Scientist: The target is a SET domain-containing protein from Actinomycetes: MIPAPDPDCWLHPDVVVGHSPIAGRGLFARAAIPAGTVVSRLGGRLVSTEVLRATLAAADRYVDTIAVDADRHLILPPRRPNGYGNHSCDPNLWWVGPYALAARRPIAVGEEVTNDYATSTGEPDFALACRCGAAGCRGRVTGDDWRLPDLRERYGEHWVPALLARIRAEPG

The starting minibinder is: RRVDDDEEFRELFEEFKRRWKRLMRERGVEFGEAEDVYRRFAEEFVEEVAGGDEELARELRDAFVSHPRLFLQMLRFAR

Backbone model:
């Protein structure tokens, strides 16, 4: 059973918004952050797909959302800095449960704080031309990347529940 | 800059969304094409609205073109 989210988001106090060479703005560590540290905890309203669709249709601004399971989505409150987290193919964060991202490895002062969007996005038409600069950059991130064996091995159980359930149903 | 606090920006966002919705309904987008279609659409919108105002164009590109997550919202909206 996936727990109810908190109504608001939380971001580690040593993570700040700044200019990103990856895309627009991003999140950056202003002090070293040890591996295992929870960095970002997403909160908001947990809604059905139908309610999400209606909410997006009515929206007059950008609305941050994350898929949680097959029919439930988290809608974040507006203007939370958590939403500035950019994609990287060599990320320093990964999911720990449905709402939190933790340091996958130590994060140095000044380092951009990133996650792999493939670990939270299974939307069929999603594609992102990737400019993260990582040595093993995939060049392109898609809503089917959760199927890639290398990523399944790399991230283990560190996926949003919606994708983890699909991975476990299709182990090979 | 707090783009989503700007009332003028909200009106632009509504127009952007309306045009995107129409494009997706009339044209359709093949699987795998959506990012390219979105980028071209967003660039055209920015150029049209900015009308040669370079500072405004830069602000609008930050909001509509290089915003990595707005494309995902527009994709889900069209679904």

All structures and effects on binding here are computed predictions, not laboratory measurements.

Does the binder swap R69Y improve affinity for the target?

Colleague: No, predicted affinity drops sharply. In the binder's fourth helix, R69 lies against target Y62 and Y117, forms a salt bridge with D64, and hydrogen bonds to Y117 and the G85 backbone. With tyrosine there, the binder has no reliable placement, probably because a neutral ring cannot replace arginine's charge and reach.

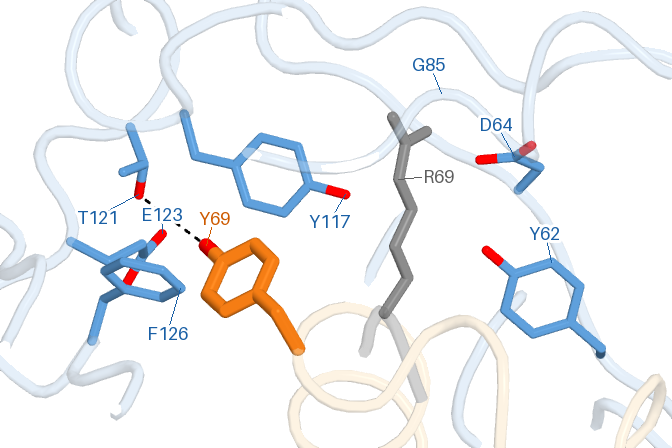
Binder swap R69Y, with the old side chain gray, the new one orange, and target residues including Y62, D64, G85 and Y117 blue. Only one of the repeated predictions is pictured each time, with dashes for its possible hydrogen bonds; the description keeps to bonds found in a majority of the models.

Scientist: F31V with L70H: good idea or bad idea for binding?

Colleague: Bad idea; predicted binding falls steeply. The binder's loop residue F31 rests on target D125, and its L70, in helix 4, on target Y62. The variant gives no trustworthy complex. Shrinking the first side chain or making the second polar could each spoil the packing.

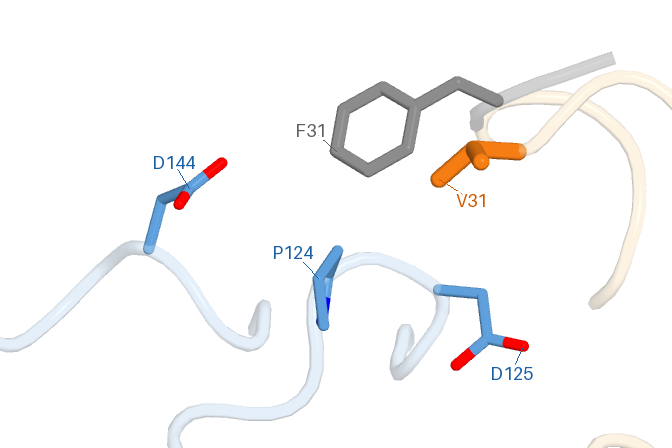
Binder swap F31V beside target P124, D125 and D144.

Scientist: What's the likely effect of R1W with F13V?

Colleague: Likely a large loss in binding, with the binder's position left uncertain. Its R1 has no lasting target contact, whereas F13, in helix 1, covers target D60, R61 and Y62. Losing that broad ring is the likelier cause, though the swaps aren't separated.

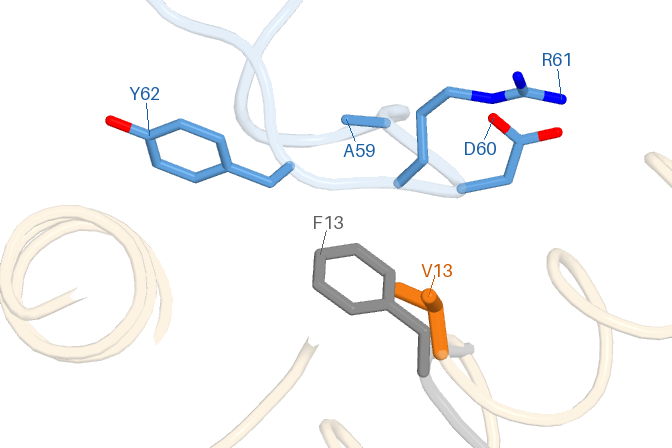
Binder swap F13V beside target A59, D60, R61 and Y62.

Scientist: Would G32N with Q73W strengthen the binder's grip?

Colleague: No, the modelled grip is far weaker, and no dependable arrangement emerges. Binder G32, in a loop, only grazes target D125. Binder Q73, in helix 4, meets target L56 and Y62 and hydrogen bonds to the backbone of R61 and V63. The loop may need glycine's flexibility, or tryptophan may disturb those bonds.

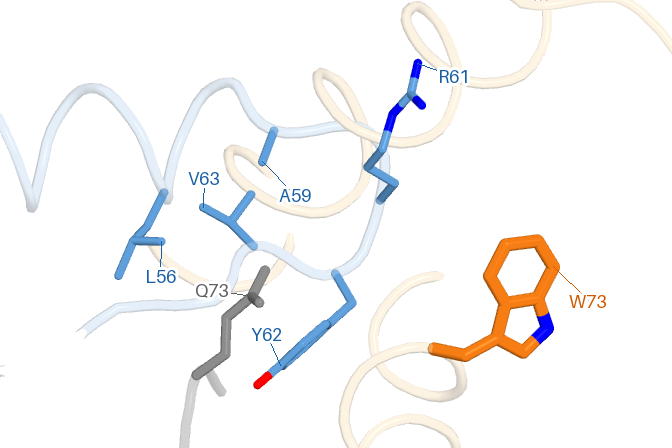
Binder swap Q73W, overlaid on the parent's pose, with target L56, R61, Y62 and V63.

Scientist: Tell me if D5L with G32N compromises binding.

Colleague: Yes, predicted binding is severely compromised, and the binder can't be placed with confidence. Its loop residue D5 forms a salt bridge with target R79, which leucine cannot do. But G32N is shared with the previous variant, so it is also a suspect.

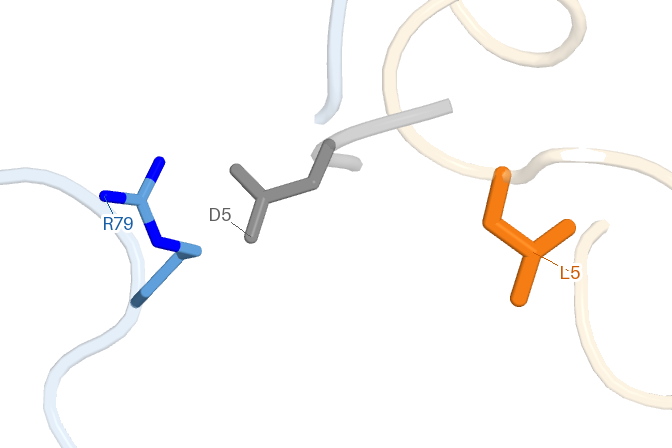
Binder swap D5L, overlaid on the parent's pose, with target R79.

Scientist: Could you tell me whether R2K with F71Y improves affinity?

Colleague: No, computed affinity is steady, so the parent sequence stays. Neither residue at binder position 2 keeps a target contact. In helix 4, F71 lies against target F126 and A127, while tyrosine lies against F126 and L128 and hydrogen bonds to the A127 backbone. Binder R79 gains a bond to the backbone of target P124, but binder Q73 loses its bond to target R61. The gains and losses may cancel.

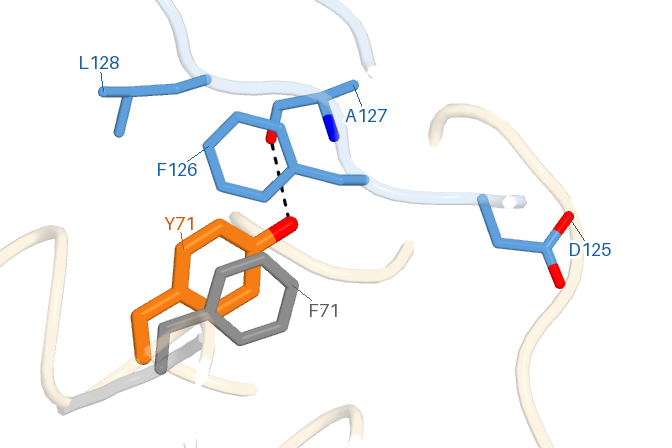
Binder swap F71Y beside target F126, A127 and L128.

Scientist: Is S66D with F77S a good idea or a bad one?

Colleague: A good one: predicted affinity rises, and this becomes the parent sequence. Binder loop position 66 just brushes target A23 either way. In helix 4, F77 rests on target A57, whereas serine only skims L56. Binder P68 gains contact with target F126, binder R10 is no longer near the like-charged target R79, and binder R76 loses its salt bridge to target E123. The binder may settle more comfortably, but neither swap's own contacts explain the gain.

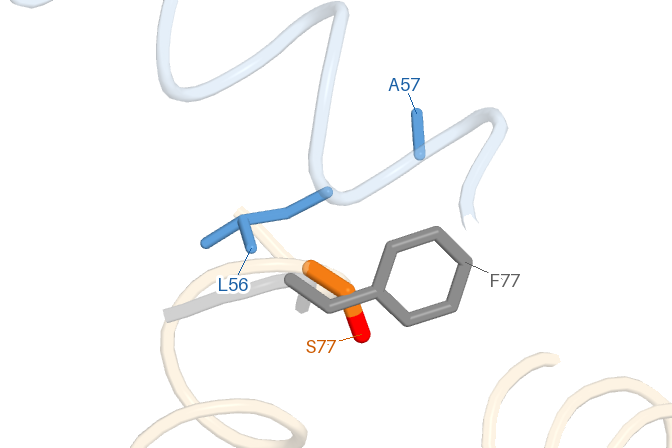
Binder swap F77S beside target L56 and A57.

Scientist: What's H67P likely to do?

Colleague: It's predicted to cause a large loss in binding. Binder H67 leans on target Y62 from the loop just before helix 4, and the proline variant has no convincing bound position. Proline removes the aromatic ring and restricts the backbone, which may misalign that helix.

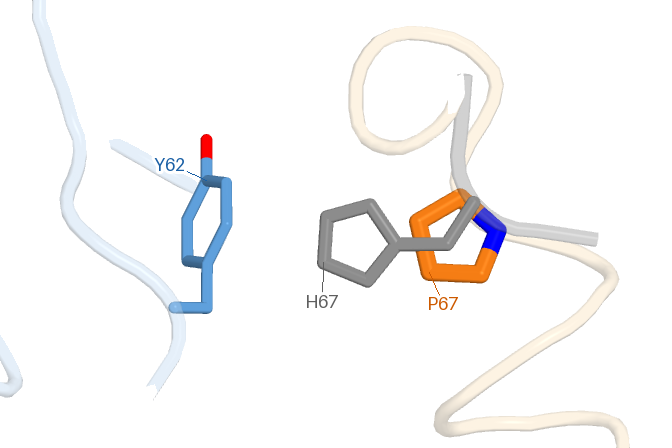
Binder swap H67P, overlaid on the parent's pose, with target Y62.

Scientist: Would E14K with Q73W tighten the grip?

Colleague: No, modelled binding stays roughly where it is, and neither swap is kept. In helix 1, lysine still touches target D60 but removes glutamate's like-charge pairing with it. Binder W73 retains target L56, Y62 and the V63 backbone bond, adding A59 but losing the R61 bond. Binder R2 also gains a salt bridge with target D64. So tryptophan can fit here, which casts more suspicion on G32N earlier, although the parent differs and E14K could be masking a cost.

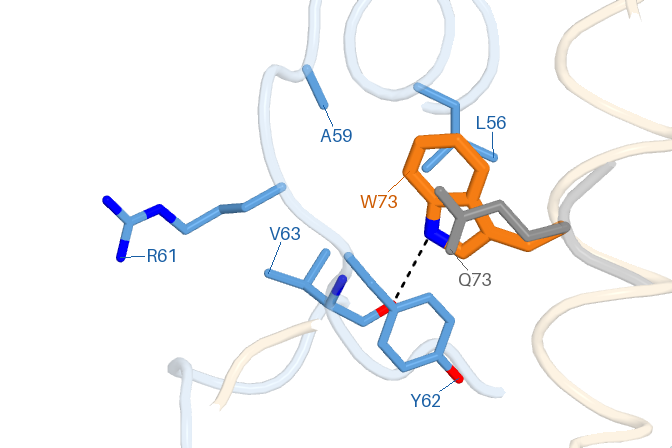
Binder swap Q73W beside target L56, A59, R61, Y62 and V63.

Scientist: Tell me whether R76P compromises binding.

Colleague: Yes, badly, according to the prediction. In the current parent sequence, R76 lies against target L56 and hydrogen bonds to T65. With proline, no credible complex appears. Proline lacks the backbone hydrogen that a helix relies on, so it probably distorts helix 4.

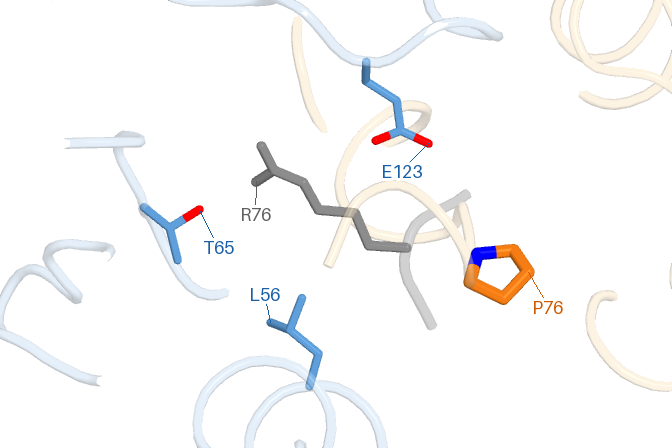
Binder swap R76P, overlaid on the parent's pose, with target L56, T65 and E123.

Scientist: Does F13R with F31A improve affinity?

Colleague: No, expected affinity drops a long way. Binder F13 sits against target D60 and R61, but arginine hardly reaches D60. Binder position 31 has only glancing contact with target D125 before and after. As with F13V, losing the ring at 13 seems costly, though F31 could also support the binder's own fold.

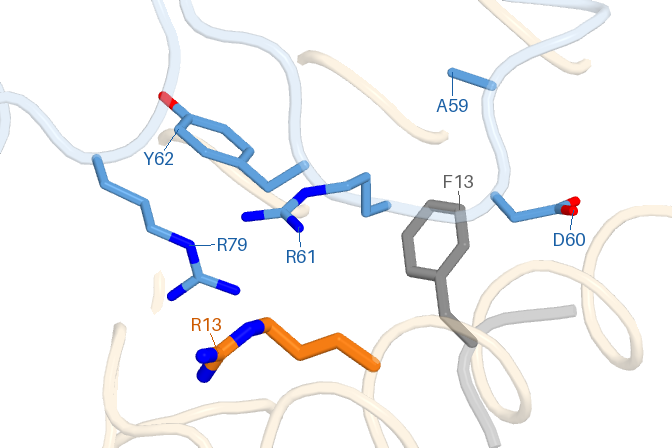
Binder swap F13R beside target D60, R61 and Y62.

Scientist: R10A with G32E: good or bad for binding?

Colleague: Bad; computed binding drops. In helix 1, R10 forms a salt bridge with target D60, despite lying near the positive R61. Alanine touches D60 but cannot pair with its charge. Binder G32 has no stable contact in this parent, and glutamate merely grazes target R140. Binder P68 and F71 also lose contact with target F126. Either the missing bridge or a less flexible loop could be responsible.

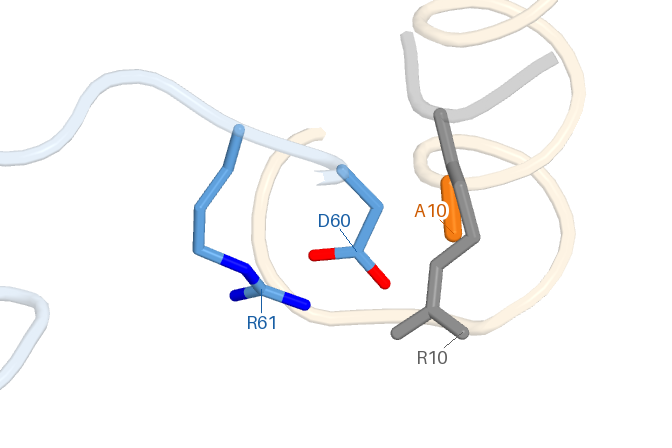
Binder swap R10A beside target D60 and R61.

Scientist: What's the likely effect of E14R?

Colleague: Likely a gain in binding, and this variant becomes the parent sequence. Binder E14 puts a negative charge beside target D60. Arginine keeps the contact and turns that repulsion into a salt bridge, a plausible reason for the gain from this lone swap. The earlier lysine shows no such bridge, so arginine's geometry may matter, though Q73W clouds that comparison.

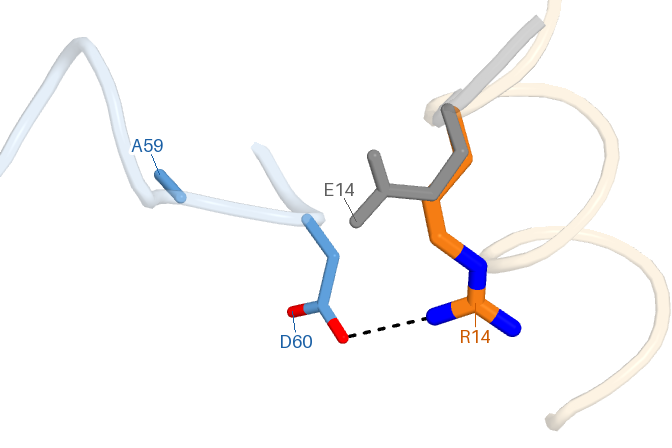
Binder swap E14R beside target A59 and D60.

Scientist: Would L72Q strengthen the hold on the target?

Colleague: No, it weakens the predicted hold. From helix 4, L72 nestles against target E123 and F126, and glutamine keeps only F126. Binder P68 also loses target F126 and L128, and binder F71 loses F126. A polar side chain seems to loosen this whole hydrophobic cluster.

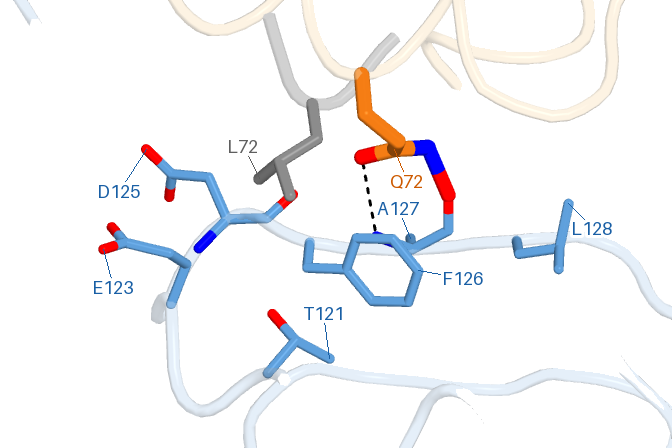
Binder swap L72Q beside target E123, F126 and L128.

Scientist: Tell me if F9Y with R76L compromises binding.

Colleague: It doesn't; predicted binding strengthens, and both swaps are kept. In helix 1, F9 has no consistent target contact, while tyrosine meets target R61 and hydrogen bonds to the Y62 backbone, presumably through its added hydroxyl. Binder L76 gives up arginine's bond to target T65 but stays against L56, and binder L75 gains contact with target F126. Unlike proline, leucine suits a helix, and it matches its nonpolar neighbour. Either swap, or both, could supply the gain.

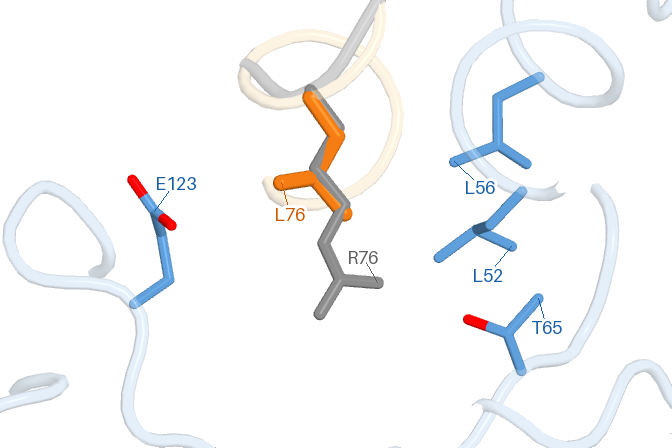
Binder swap R76L beside target L52, L56, T65 and E123.

Scientist: Which variant is best overall?

Colleague: That one, carrying F9Y, E14R, S66D, R76L and F77S. It is predicted to bind far better than the start, with a confidently modelled interface. Its sequence is: RRVDDDEEYRELFREFKRRWKRLMRERGVEFGEAEDVYRRFAEEFVEEVAGGDEELARELRDAFVDHPRLFLQMLLSAR

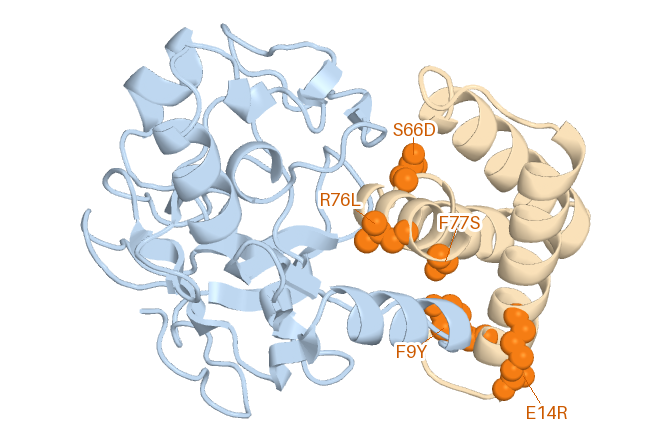
The whole final complex, with the target pale blue, the binder pale orange, and side chains that differ from the start as orange spheres.

Scientist: So what does this target want from a binder?

Colleague: The predictions favor covering two patches, around target Y62 and F126. At the first, they favor binder arginines at 10 and 14 to pair with target D60, an aromatic ring at 13, and H67 and L70 against target Y62. Binder R69 bridges to target D64, and binder Q73 bonds to the nearby backbone. At the second, they favor nonpolar packing from binder P68, F71, L72 and L75, with tyrosine apparently tolerated at 71. Salt bridges flank it, from binder E35 to target R140 and from binder R79 to target E123 and D125. The binder's Y9 with L76, and D66 with S77, are supported only as pairs.

In the binder, the predictions argue against proline at 67 or 76, tyrosine at 69, glutamine at 72 and a negative charge at 14. Less certainly, since those swaps come with others, they also favor leaving F13, F31 and G32 in place.